User: The target is L-2-amino-thiazoline-4-carboxylic acid hydrolase: MGQLKIDLIKEHLIKSWMTHDGMWFRYCLEECGIEKTNKINLLAVESMARIEIRRIKNLSNIDEIETFEDLKDFLDLVFNIVKGEFMNFSYDFTLKNSFYFIMHKCFAYEGMIRLKTLDCYQCGIYKRIESWFDELGVKYEVYPPLEECLMLKEGRCERRYNFNFK

The starting design is a 64-residue minibinder: LREKVENAESLEEALDILEKYIDENKLPRKFRIGAGFAWAFYSQGDDEVIRFIIRDVVEKIEAQ

The two are predicted to dock like this:
């Protein structure tokens, strides 16, 4: 009778969090409609993102994010912690003062397009990432603007965040 | 409905049958919401959640 490997336990815990999040959104949507559900979801996502980034920063013993290299190293750690194997996105820091993010397959897009409410859905994924930057005190500009789901509007979901580190 | 869903050859087919049944019978929106979330989890390959949602929605349809 063997112990489960830590990577399998981590994957299970991340899936459990996503399952709860999805069922919570599902039943909020059933009970109070998309407008209230979006509001509740974005508040919850922002709150969770600000808390989780502080916890990870404390684990890392990093005091301040002062340079682009500090941010890059920290976000590599963050994604190492929060990304499950089932999550299909990529990111890079290949351009100086730039963070590129692309969602290859989006859980929310696949669900919402079948509900025919995608044009009303407000994205929690970018809210999470932006709440990390806000909590860390990192100023950024982002392109393209997020007026609606980018997967729906452009056929691909990608964004570039530009910073002004020296 | 249950028989057709249970005889489906795949979870994808079962979801298609369920969605078609909901739409054709003009059932309450909450059932369509459930099916949509099964598709979200299908995109992540999470068979356990998909099986749960299908069973849950079918049972709730049968109970109304």
């Amino acid at each position: 009778m063997g112990q489960l490997k830590i990577d399998l336990i981590k994957e299970h815990l991340i899936k459990s969090w996503m399952t709860h999040d999805g069922m919570w959104f599902r039943y909020c949507l059933e009970e109070c409609g998309i407008e209230k559900t979006n509001k509740i979801n974005l508040l919850a996502v922002e709150s969770m993102a600000r808390i989780e980034i502080r916890r990870i920063k404390n684990l890392s013993n990093i005091d301040e994010i002062e340079t682009f290299e500090d941010l890059k190293d920290f976000l590599d750690l963050v994604f190492n912690i929060v990304k499950g194997e089932f999550m299909n996105f990529s990111y890079d820091f290949t351009l100086k003062n730039s963070f590129y993010f692309i969602m290859h397959k989006c859980f929310a897009y696949e669900g919402m397009i079948r509900l025919k409410t995608l044009d009303c859905y407000q994205c929690g994924i970018y809210k999470r990432i932006e709440s990390w930057f806000d909590e860390l005190g990192v100023k950024y500009e982002v392109y393209p603007p997020l007026e609606e789901c980018l997967m729906l509007k452009e056929g691909r979901c990608e964004r570039r965040y530009n910073f002004n580190f020296k | 409905l249950r028989e057709k869903v249970e005889n489906a050859e795949s979870l994808e087919e079962a979801l298609d049958i369920l969605e078609k049944y909901i739409d054709e019978n003009k059932l309450p929106r909450k059932f369509r919401i459930g099916a949509g979330f099964a598709w979200a989890f299908y995109s992540q390959g999470d068979d356990e959640v998909i099986r749960f949602i299908i069973r849950d929605v079918v049972e709730k349809i049968e109970a109304q």

Where does it sit?

Model: All structures and binding effects here are computed, not measured. The binder's third helix lies across a mostly helical site, meeting target Met18, Phe25, Leu29, Phe86 and Phe107, while its fourth helix covers target Met23. The target's charged Arg26, Glu30, Glu110 and Arg114 also line the site.

User: The first trial is Ile33Lys/Phe41Glu, in helix 3. How does it fare?

Model: It scores below the starting design. Binder Lys33 gains a salt bridge to target Asp119 but loses isoleucine's contacts with Glu30 and Leu115. Binder Glu41 only grazes the target patch around Met18 that phenylalanine covers. Charges probably suit these spots poorly, though neither substitution is isolated.

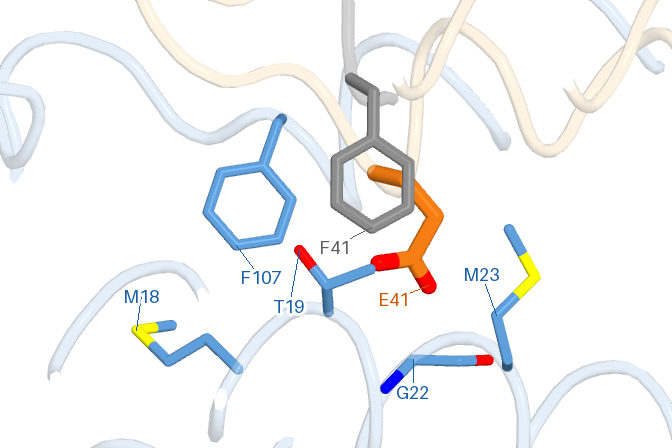
Phe41Glu, with the old side chain gray, the new one orange, and target Met18, Thr19, Gly22, Met23 and Phe107 blue. Dashes in these pictures mark polar contacts in a single prediction; a bond that most other predictions lack is treated as absent in the text.

User: What about Asp16Glu, in helix 2?

Model: Predicted binding is essentially unchanged, so the starting design stays. Neither acid holds a lasting contact with the target here.

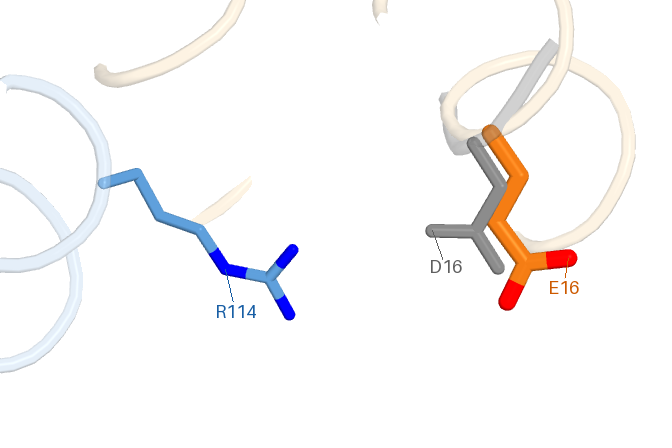
Asp16Glu beside target Arg114.

User: And Ala40Met, in helix 3?

Model: It scores level with the start and is not kept. Methionine rests against target Phe107, as alanine does. Binder Ser43 gains contact with that ring, while binder Phe41 loses target Met18, Gly22 and Phe107, so gains and losses may cancel.

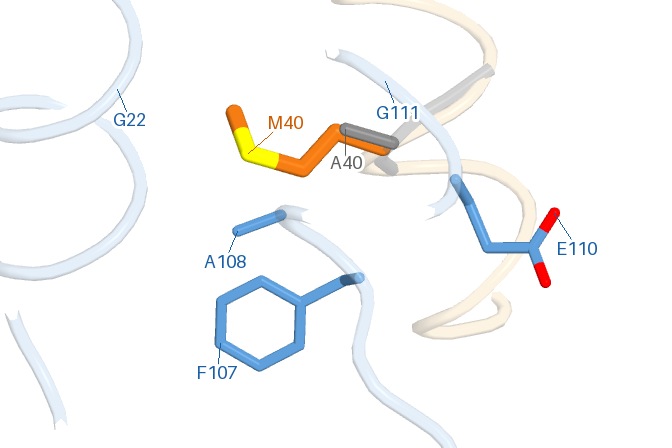
Ala40Met with target Gly22, Phe107, Ala108, Glu110 and Gly111.

User: What does Gly34Glu do in the same helix?

Model: It is predicted to weaken binding. Glycine hardly reaches target Arg26 and Glu30, whereas glutamate presses against both, pairing with the arginine but approaching a like charge. Binder Ile33, Ala40 and Phe41 also lose contacts, suggesting that crowding and repulsion outweigh the salt bridge.

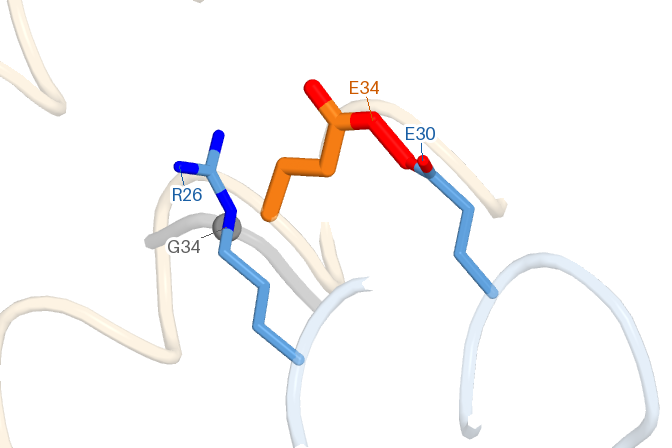
Gly34Glu near target Arg26 and Glu30.

User: How about Phe37Ile, also in helix 3?

Model: This comes out ahead in the prediction and becomes the running best. Phenylalanine touches target Gly22, Phe25, Arg26 and Met112, while isoleucine keeps only Arg26. Elsewhere, binder Asp16 gains a salt bridge to target Arg114, binder Ile33 reaches target Arg26, and binder Ser43 replaces Phe41 against target Phe107. The smaller side chain may let the binder settle more comfortably.

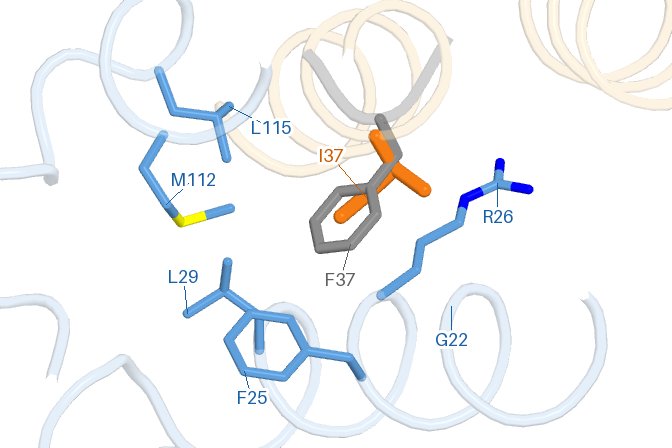
Phe37Ile among target Gly22, Phe25, Arg26, Leu29, Met112 and Leu115.

User: With Ile37 in the binder, what does Asp16Val/Glu19Arg/Trp39Tyr give?

Model: The combination is computed to be unfavorable. In helix 3, binder Tyr39 still leans on target Arg114 as tryptophan does, but the salt bridges from both helix 2 acids to that arginine vanish. Removing them while adding a positive charge nearby is a plausible cause.

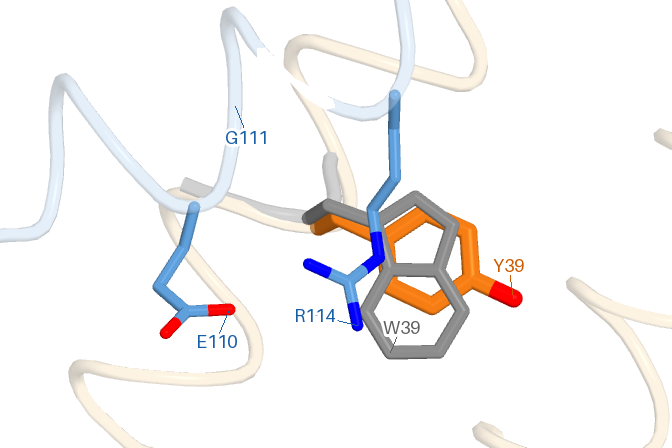
Trp39Tyr with target Glu110, Gly111 and Arg114.

User: And Trp39Phe alone?

Model: It ties with the running best in the prediction and is set aside. Phenylalanine keeps target Arg114 and adds Glu110, while binder Ala40 slips off target Phe107. A smaller aromatic ring seems sufficient.

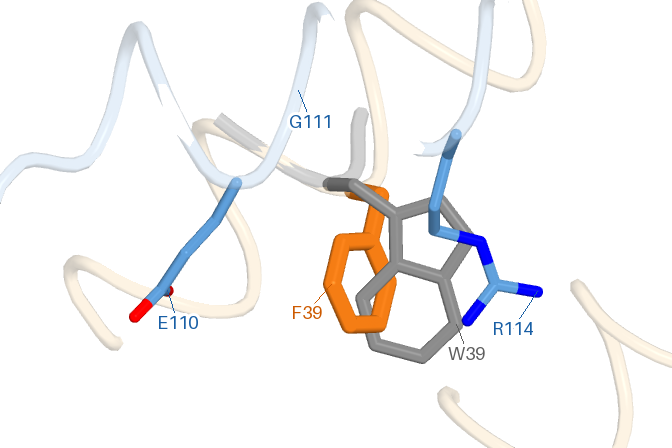
Trp39Phe beside target Glu110, Gly111 and Arg114.

User: What happens with Asp16Gln/Trp39Gln/Lys60Tyr, spanning helices 2 to 4?

Model: That trial is predicted to diminish binding. Binder Gln39 hydrogen-bonds to target Arg114, and binder Glu12 forms a salt bridge there as position 16 loses its own. However, binder Tyr60 leaves the interface, giving up lysine's hydrogen bond to target Tyr27. That loss may matter, as may the missing ring at 39, but the effects cannot be separated.

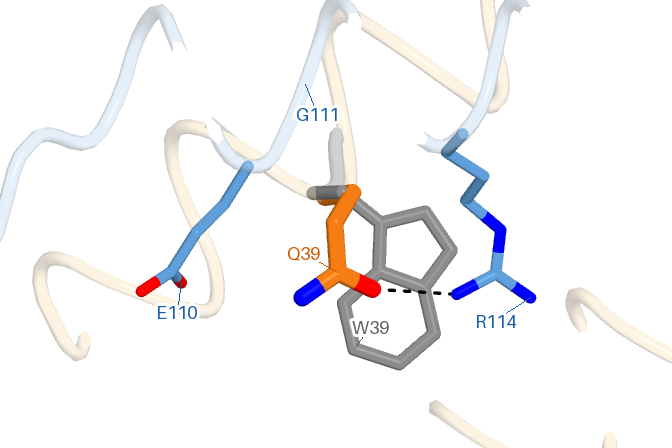
Trp39Gln near target Glu110, Gly111 and Arg114.

User: How does Asp16Gln/Glu19Asp/Phe41Val compare?

Model: It scores below the running best. Both salt bridges to target Arg114 disappear, even though binder position 19 stays acidic, perhaps because aspartate is too short. Binder Val41 also loses phenylalanine's hold on target Met18, Thr19 and Gly22. Either region could account for the decline.

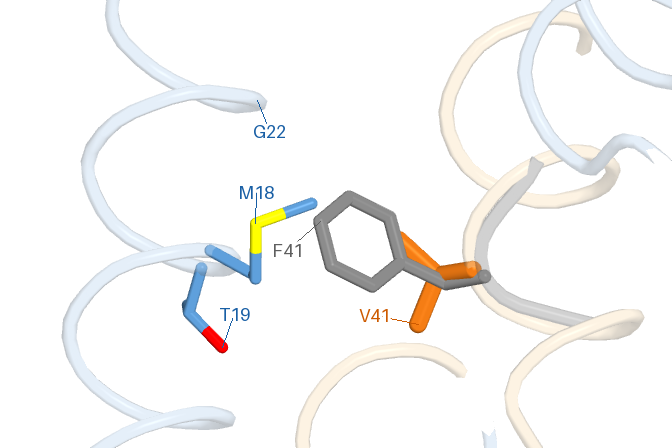
Phe41Val with target Met18, Thr19 and Gly22.

User: What about Ala40Met/Lys60Arg?

Model: The pair is predicted to strengthen binding, and both carry forward. Binder Met40 keeps alanine's contact with target Phe107. Binder Arg60 trades lysine's hydrogen bond to target Tyr27 for a salt bridge to Glu30, while remaining near the target's positive Arg26. Ala40Met alone makes no difference in the starting design, which hints at the new bridge, but the background differs, so the credit is uncertain.

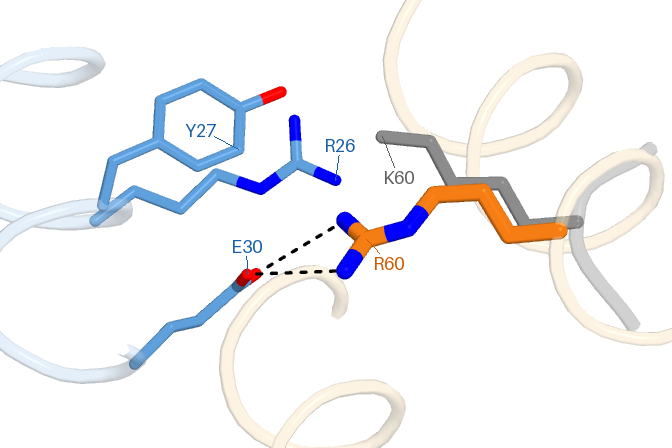
Lys60Arg with target Arg26, Tyr27 and Glu30.

User: From there, what does Lys30His/Phe41Asn do in helix 3?

Model: It comes out far behind in the prediction. Binder His30 only brushes target Glu30, where lysine lies snugly, and binder Ile33 loses target Arg26 and Glu30. Small, polar Asn41 on the binder all but abandons target Met18, Thr19 and Gly22. Loosening the helix in two places probably explains the large drop.

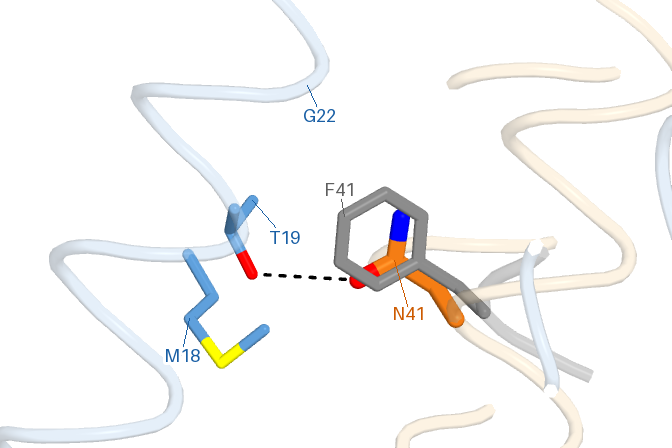
Phe41Asn near target Met18, Thr19 and Gly22.

User: And Asp16Gln by itself?

Model: The prediction hardly moves, and aspartate stays. Glutamine gives up the salt bridge to target Arg114, so that bridge appears dispensable. This shifts suspicion in the earlier combinations containing Asp16Gln toward its partner substitutions.

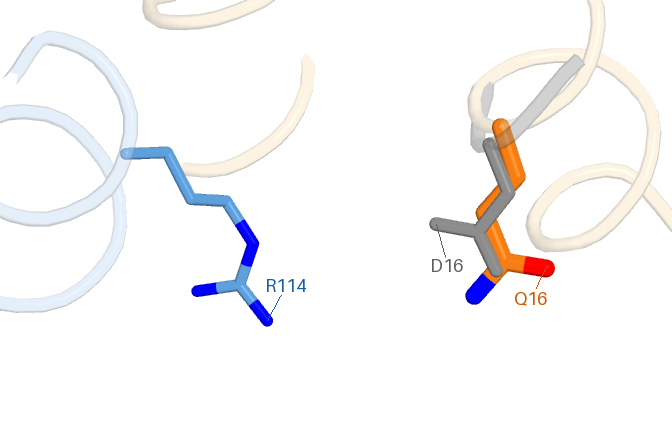
Asp16Gln beside target Arg114.

User: How does Gly34Tyr/Trp39Gln/Asp56Tyr fare, in helices 3 and 4?

Model: It scores far below the running best. The binder has no reliable predicted placement, so its new contacts cannot be read. The substitutions remove binder Asp56's salt bridge to target Arg26, take the ring away from target Arg114, and put bulk where glycine sits. Any of these could contribute.

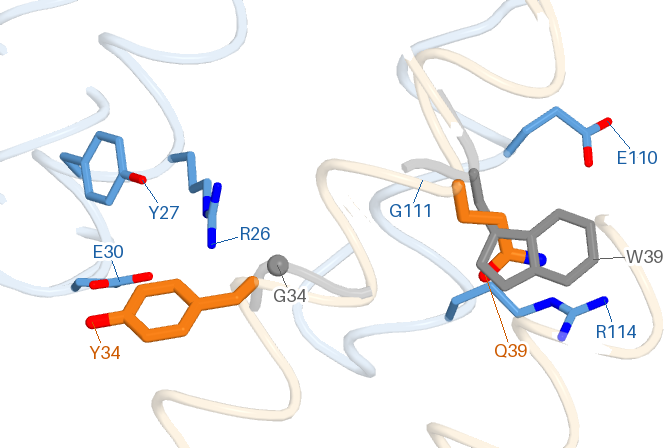
Trp39Gln and Gly34Tyr, overlaid on the earlier design's pose, with target Arg26, Tyr27, Glu30, Glu110, Gly111 and Arg114.

User: What about Trp39Phe/Gln44Met/Ile50Met, in those same helices?

Model: This set is predicted to boost binding and becomes the running best. Binder Met44 keeps glutamine's contacts with target Phe86 and Phe107 and adds Met18, a nonpolar cluster that should suit methionine. Binder Phe39 keeps target Arg114 and adds Glu110, while position 50 makes no lasting contact before or after. Binder Leu15 and Ile37 also reach target Arg114 and Phe25, respectively. Improved hydrophobic packing is a reasonable explanation, though no single substitution can claim it.

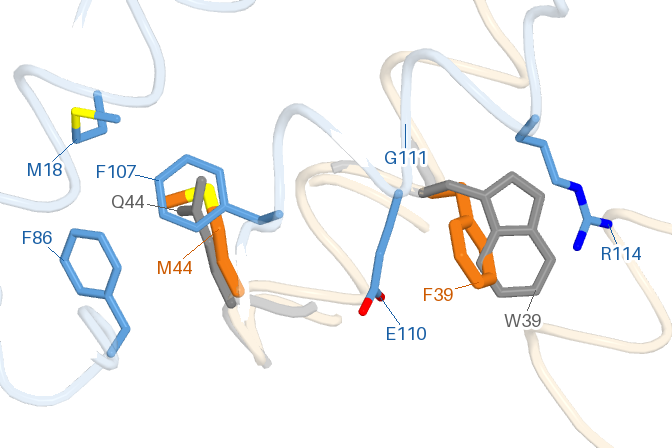
Gln44Met and Trp39Phe with target Met18, Phe86, Phe107, Glu110, Gly111 and Arg114.

User: What does Arg29Gln do, early in helix 3?

Model: It is computed to be neutral and is not adopted. Arginine only skims target Leu115 and Thr117, and glutamine makes no stable contact. Binder Ser43 loses a hydrogen bond to target Glu110 at no evident cost.

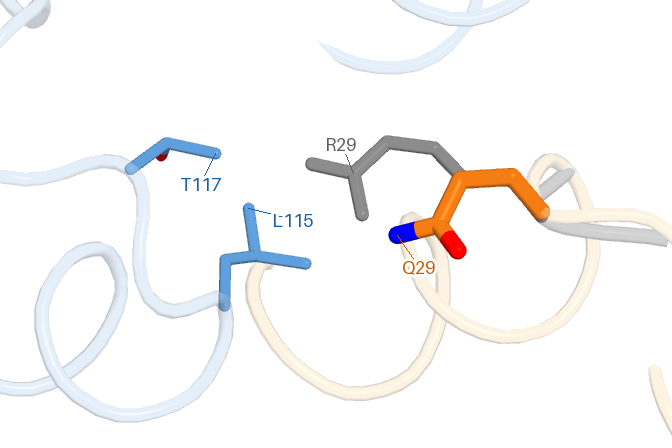
Arg29Gln near target Leu115 and Thr117.

User: And Ile53Tyr, in helix 4?

Model: The prediction puts it behind the running best. Isoleucine sits against target Met23, whereas tyrosine lies on Arg26. Binder Phe52 also loses target Met23, and binder Ser43 loses target Phe107 and its hydrogen bond to Glu110. The larger ring probably disturbs the helix's fit over the methionine.

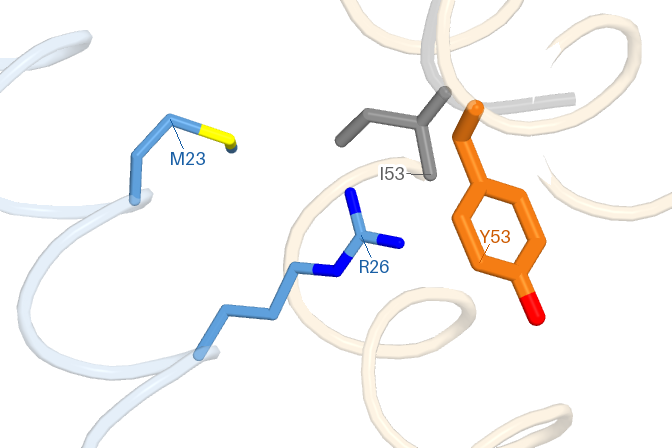
Ile53Tyr with target Met23 and Arg26.

User: What about Arg32Glu/Ile53Tyr, which adds a helix 3 substitution?

Model: It is computed to be strongly unfavorable. Binder positions 52 and 53 again lose target Met23, and binder Phe41 loses target Gly22. The drop exceeds that of Ile53Tyr alone, implicating Arg32Glu in this pairing. Its own contacts do not explain why: arginine sits near a like charge, target Lys116, and glutamate merely grazes target Leu115.

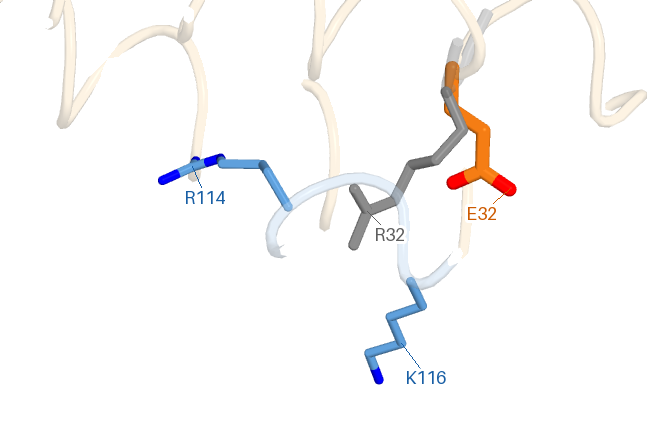
Arg32Glu near target Arg114 and Lys116.

User: Which design is best overall?

Model: The one carrying Phe37Ile/Trp39Phe/Ala40Met/Gln44Met/Ile50Met/Lys60Arg scores far above the start, with a confidently predicted interface. Its sequence is: LREKVENAESLEEALDILEKYIDENKLPRKFRIGAGIAFMFYSMGDDEVMRFIIRDVVERIEAQ

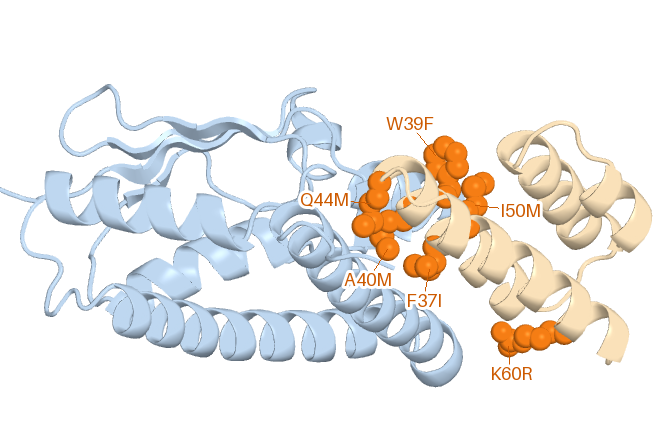
The final complex, with the target pale blue, the binder pale orange and side chains that differ from the start as orange spheres.

User: So what does this target want from a binder?

Model: The predictions favor a hydrophobic face on helix 3. Binder Ile33 covers target Leu29 and Leu115, and isoleucine is preferred to phenylalanine at 37, beside target Phe25 and Arg26. Binder Met40, Phe41 and Met44 together cover target Met18, Thr19, Gly22, Phe86 and Phe107. On helix 4, binder Phe52 and Ile53 hold target Met23.

Around that core, they favor complementary charges: binder Asp56 for target Arg26, binder Arg60 for target Glu30, and binder Glu19, alongside an aromatic ring at 39, for target Arg114. Support for these comes mainly from combined substitutions. Binder positions 16 and 29 tolerate glutamine.

The predictions argue against glutamate in place of binder Gly34, tyrosine at 53, and adding glutamate at 32 to that tyrosine. Every trial replacing binder Phe41 with a smaller or polar residue also scores lower, though always with other substitutions present. Overall, they favor side chains that fit without displacing their neighbors, and a new salt bridge is no guarantee of a gain.